The site on this target, a mycobacterial YCII-related domain-containing protein, poses a mixed chemical problem. Its helices present small nonpolar side chains interspersed with charged ones, next to a short loop rich in small residues. A binder has to cover the nonpolar surface while accommodating the charges around it. The starting design is a helical minibinder of 69 residues.

Target sequence: MSSDGEFDFEVMKAQGEAAGVPELYLLIMTPLPVTGSAPAVPAALEVHYAYMHRLVADGKVLAIGPCMGEPSIAGHAPVPPGFGILSVGSREEAEQIARDEPFHAMGWRHNTVMAWTPKFGSLIEVLRDAARPEE

Starting binder sequence: DFEEFARRSIRRMERLLEKHRDDGEIAAKAREFIAALRASVDDDAEFIRIYARSLKEFVEMMGDVDFSD

All structures are models, and every gain, loss or preservation of binding is computed rather than measured. Each variant carries one substitution in the binder and is compared with the reference, the best design up to that point.

## Variant 1: D44S

D44S, in helix 3, is expected to reduce affinity sharply. Binder D44 lies against target R54 and forms a salt bridge with it, whereas the serine variant cannot be placed reliably on the target. Serine is shorter and uncharged, so loss of the ion pair is a plausible cause. The starting design remains the reference.

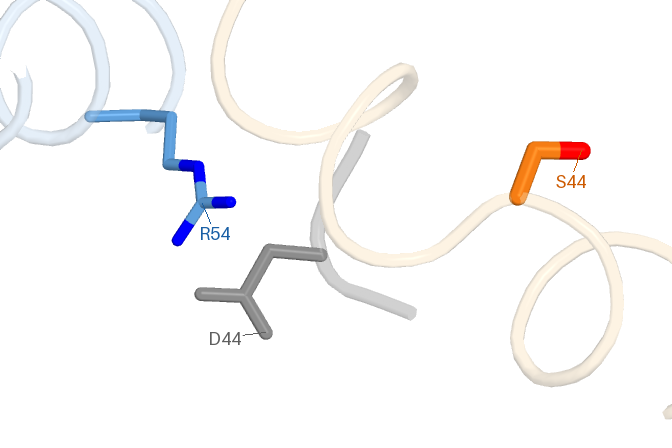
D44S near target R54, with the variant laid onto the earlier pose, the old side chain in gray, the new one in orange and the target in blue. The close-ups each come from a single predicted structure, whose polar contacts are dashed; the description keeps to bonds found in a majority of the models.

## Variant 2: F67S

With F67S, in the C-terminal loop, the binder is predicted to bind more weakly. The phenylalanine rests on target A43, while serine makes no lasting contact. A large ring can cover an exposed alanine methyl group, which a small polar side chain probably cannot do from here. F67 is retained.

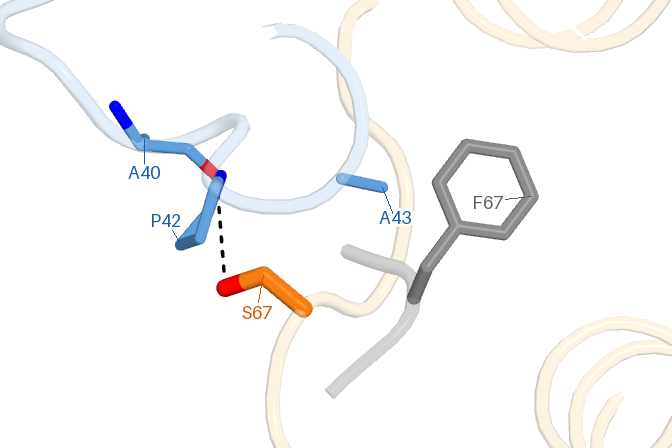
F67S with target A40, P42 and A43.

## Variant 3: I48V

Predicted affinity is lower for I48V, in helix 3. Binder I48 sits against target V47, A50 and Y51, and with valine the binding mode becomes uncertain. Valine keeps the β-branch but is one carbon shorter, which suggests that this nonpolar patch needs the full reach of isoleucine. The reference is unchanged.

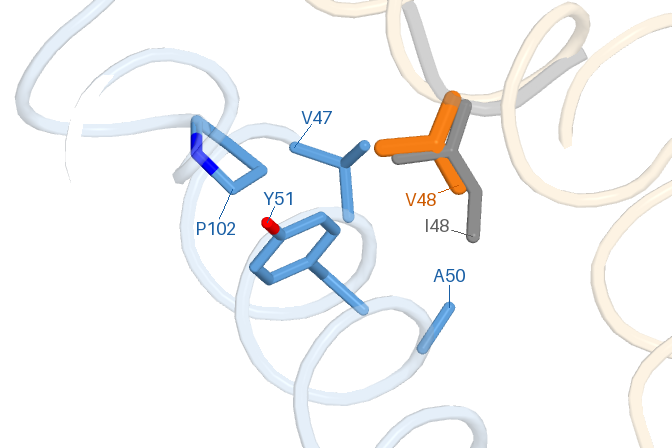
I48V with target V47, A50, Y51 and P102.

## Variant 4: R8M

R8M, in helix 1, is expected to hurt binding. Binder R8 forms a salt bridge with target E46, and methionine finds no steady partner. Methionine is also long and flexible, so the missing positive charge is the likely reason. The substitution is dropped.

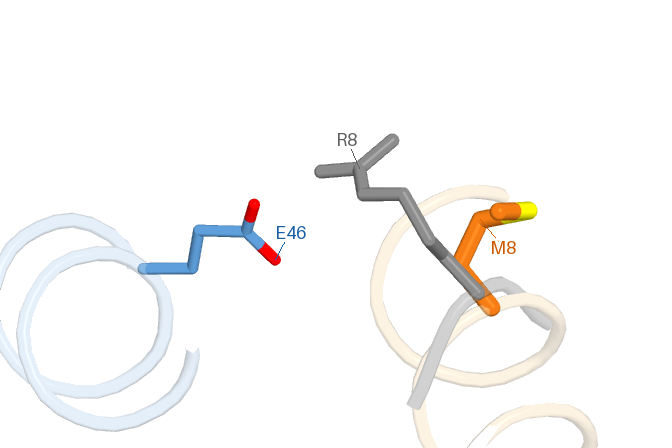
R8M with target E46.

## Variant 5: K56L

The K56L variant, altered in helix 3, is predicted to bind more weakly. Binder K56 leans on target M106, presumably through its methylene groups, while the leucine variant has no dependable pose. Lysine may suit this spot because it offers a nonpolar stem and still turns a charged tip to water. K56 stays.

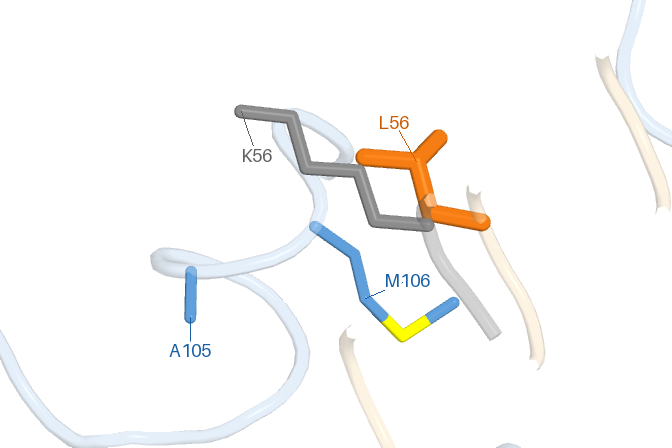
K56L with target A105 and M106.

## Variant 6: D66S

D66S, in the C-terminal loop, is expected to reduce affinity. The aspartate only grazes target P39, yet the serine variant cannot be positioned with confidence. So slight a contact does not explain the result, although an effect on the loop's shape is possible. The variant is set aside.

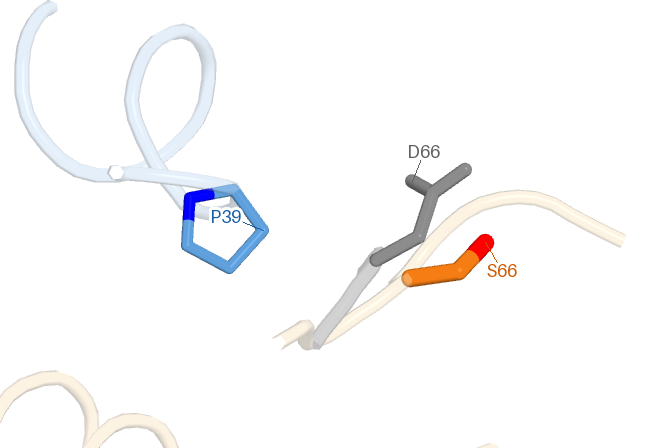
D66S with target P39.

## Variant 7: L55M

For L55M, in helix 3, predicted affinity is lower. Binder L55 nestles among target A43, A44 and M106, and methionine leaves the pose unresolved. Both residues are nonpolar, so a longer, unbranched and more flexible chain may simply fill this space less well. Leucine is kept.

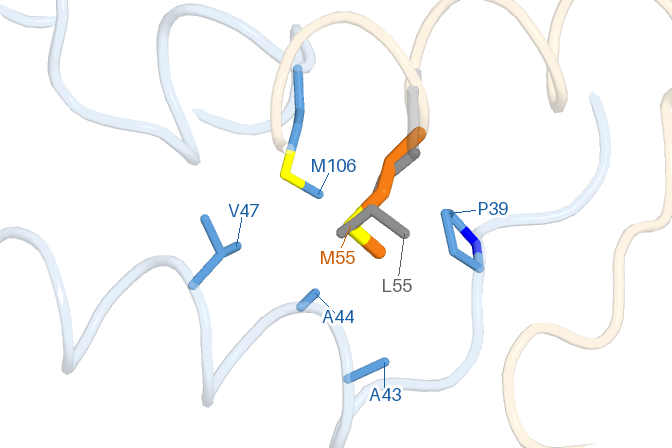
L55M with target P39, A43, A44, V47 and M106.

## Variant 8: F2W

F2W, at the start of helix 1, is expected to enhance affinity. The phenylalanine has no persistent contact with the target, while tryptophan just reaches target A50. The larger ring may extend the nonpolar edge of the interface, though so light a touch is at best a partial explanation. This variant becomes the reference.

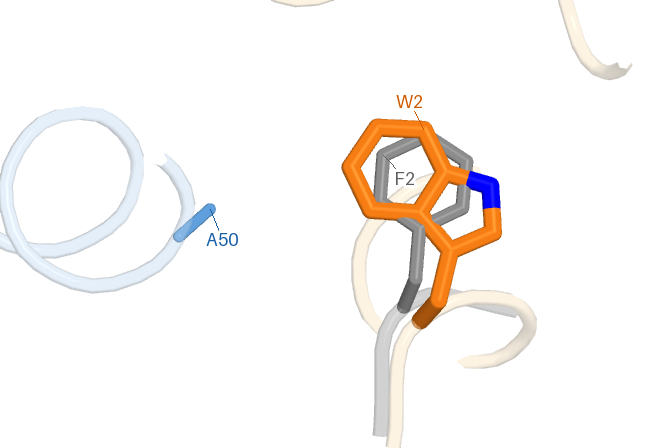
F2W with target A50.

## Variant 9: L55I

Predicted affinity is essentially unchanged by L55I, in helix 3. Isoleucine meets the same target residues as leucine: A43, A44 and M106. Elsewhere, binder V59 settles against target S37, and binder G63 and V65 gain backbone hydrogen bonds to that residue, without a net benefit. Taken with L55M, this suggests that the position suits a compact, branched aliphatic side chain. The F2W reference stands, with L55.

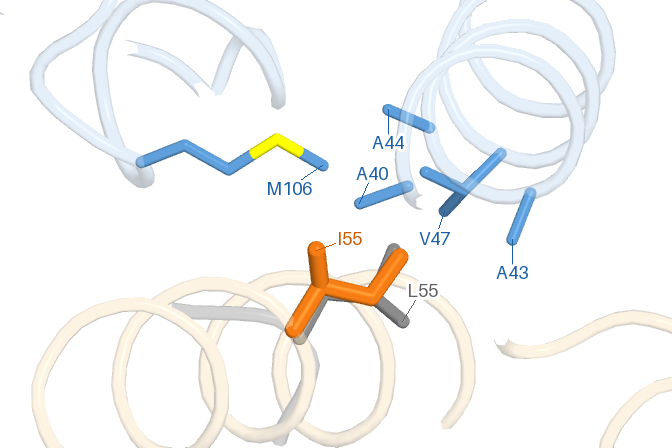
L55I with target A40, A43, A44, V47 and M106.

## Variant 10: D64V

With D64V, in the C-terminal loop, the binder is predicted to bind far more weakly. Binder D64 lies against target P39, and the valine variant yields no trustworthy pose. A nonpolar residue might seem a natural partner for proline, but aspartate tolerates turn conformations that β-branched valine disfavors. The cost may therefore lie in loop geometry or in the lost charge. D64 is retained.

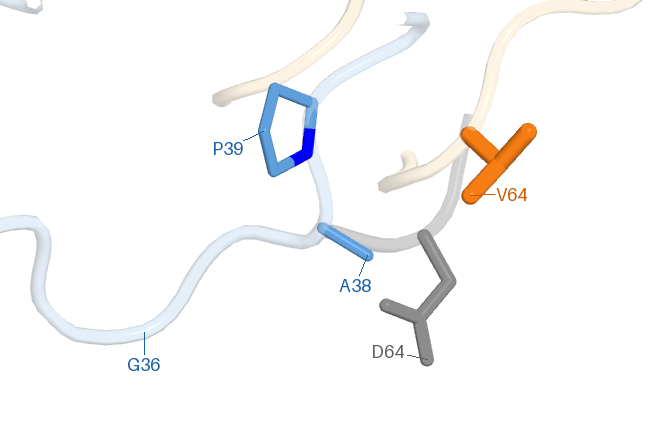
D64V with target G36, A38 and P39.

## Variant 11: R8E

R8E, in helix 1, is expected to hurt binding. The salt bridge to target E46 disappears, and glutamate makes no steady contact in its place. The binder also shifts, so that its I48 loses target V47 and its F67 loses target A40. Like charges may repel here, but neutral methionine also lowers predicted affinity, pointing to the lost ion pair as the shared cause. R8 stays.

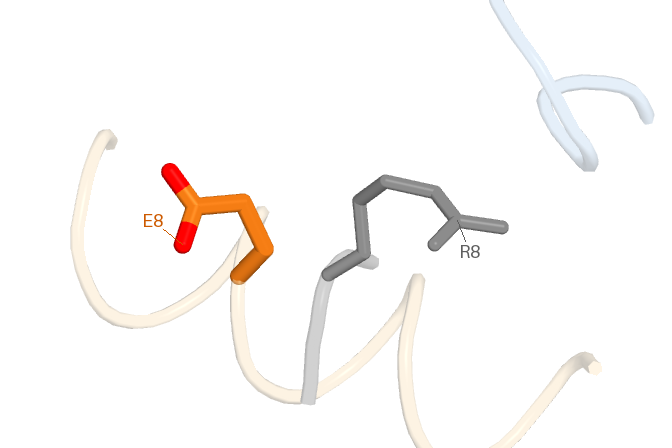
R8E, with the old binder laid onto the new pose and no target residue near enough to be drawn.

## Variant 12: I48L

Predicted affinity is much lower for I48L, in helix 3. The packing of isoleucine against target V47, A50 and Y51 gives way to an ill-defined pose. Leucine has the same size but branches one carbon farther from the backbone. Together with I48V, this implies that the patch selects for both length and branching pattern. The reference is unchanged.

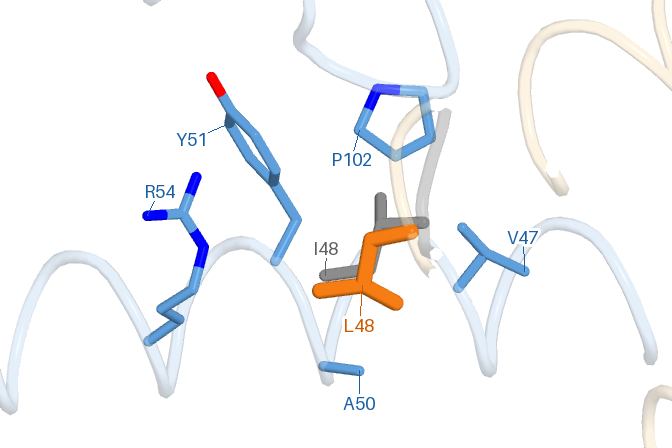
I48L with target V47, A50, Y51, R54 and P102.

## Variant 13: M13L

The M13L variant, altered in helix 1, is predicted to bind more tightly. Neither side chain makes steady contact with the target, but binder R8 now packs against target E46 as well as pairing with its charge. The effect appears indirect: leucine may steady helix 1 within the binder's own fold. M13L joins F2W in the reference.

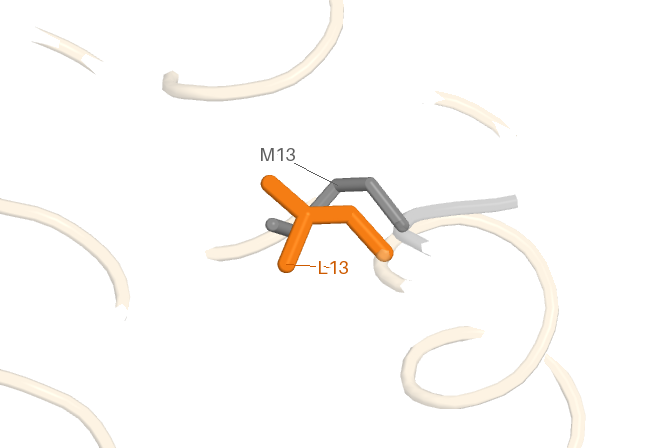
M13L, with no target residue near enough to be drawn.

## Variant 14: D1S

D1S, at the N-terminus, is expected to reduce affinity. Neither aspartate nor serine engages the target consistently, so the contacts offer no explanation. A negative charge can stabilize the start of a helix, but that role is conjecture here. D1 is kept.

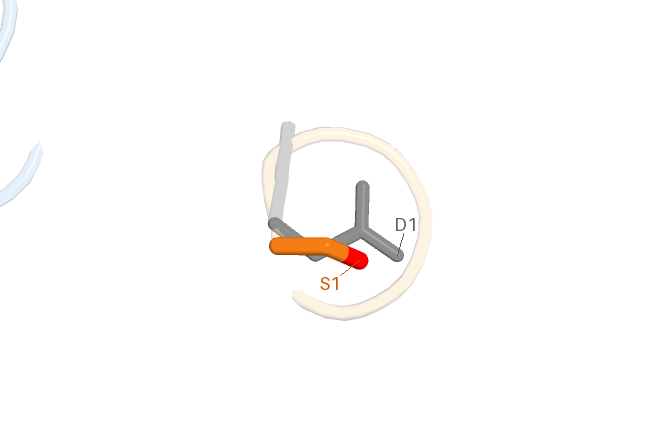
D1S, with no target residue near enough to be drawn.

## Variant 15: V59I

V59I, in helix 3, is expected to leave affinity about the same. Valine brushes target T35, G36, S37 and A40, whereas isoleucine rests more firmly on A40 alone. The extra carbon seems to trade diffuse contact for a focused one of similar value. The reference keeps V59.

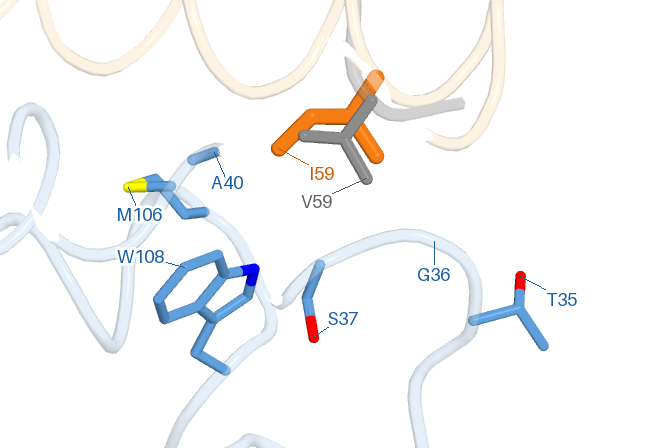
V59I with target T35, G36, S37, A40, M106 and W108.

## Variant 16: R12N

R12N, in helix 1, is expected to help binding. Arginine lies against target A43 and forms a salt bridge with target E46, while asparagine only skims both. Elsewhere, backbone-to-backbone hydrogen bonds appear between binder D64 and target G36, and between binder V65 and target A40. The shorter side chain may let the C-terminal loop seat more closely, while binder R8 still pairs with E46. This variant becomes the reference.

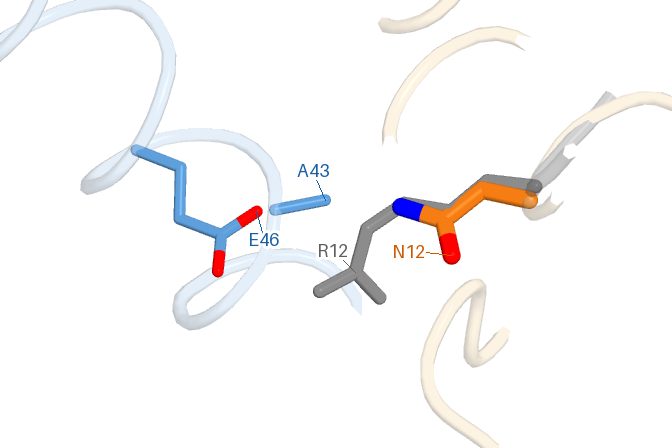
R12N with target A43 and E46.

## The resulting design

The best design overall combines F2W, M13L and R12N. It is predicted to bind far more tightly than the starting design, and its interface is modelled with confidence.

Final binder sequence: DWEEFARRSIRNLERLLEKHRDDGEIAAKAREFIAALRASVDDDAEFIRIYARSLKEFVEMMGDVDFSD

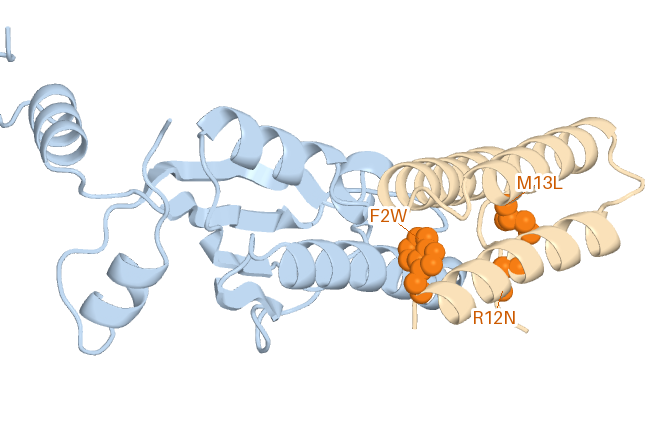
The whole final complex, with the target in pale blue, the binder in pale orange and the side chains that differ from the start as orange spheres.

## What the predictions favor

The predictions favor a closely fitted nonpolar center on binder helix 3. Position 48 prefers isoleucine against target V47, A50 and Y51, while position 55 accepts leucine or isoleucine against target A43, A44 and M106. Binder K56 adds a long side chain over target M106. Binder F5, Y51 and A52 complete this surface, though they are not varied.

Among the charges, the models favor binder R8 paired with target E46, and asparagine over a further arginine at position 12. Binder R49 pairs with target D100 but is untested. Aspartate is preferred to serine at binder position 44, although its salt bridge to target R54 is not among the final design's steady contacts.

In the C-terminal loop, the predictions favor aspartates at binder positions 64 and 66, a large ring at 67 over target A40 and A43, and a backbone that can hydrogen-bond to target G36 and A40. At the margins or away from the interface, they favor binder D1, W2 and L13.

The changes to avoid are removing or reversing the charge at binder position 8, replacing its aspartates or F67 with serine, and placing valine at 64 or leucine at 56. Nonpolar swaps in the center also call for caution, since valine or leucine at 48 and methionine at 55 all lower predicted affinity.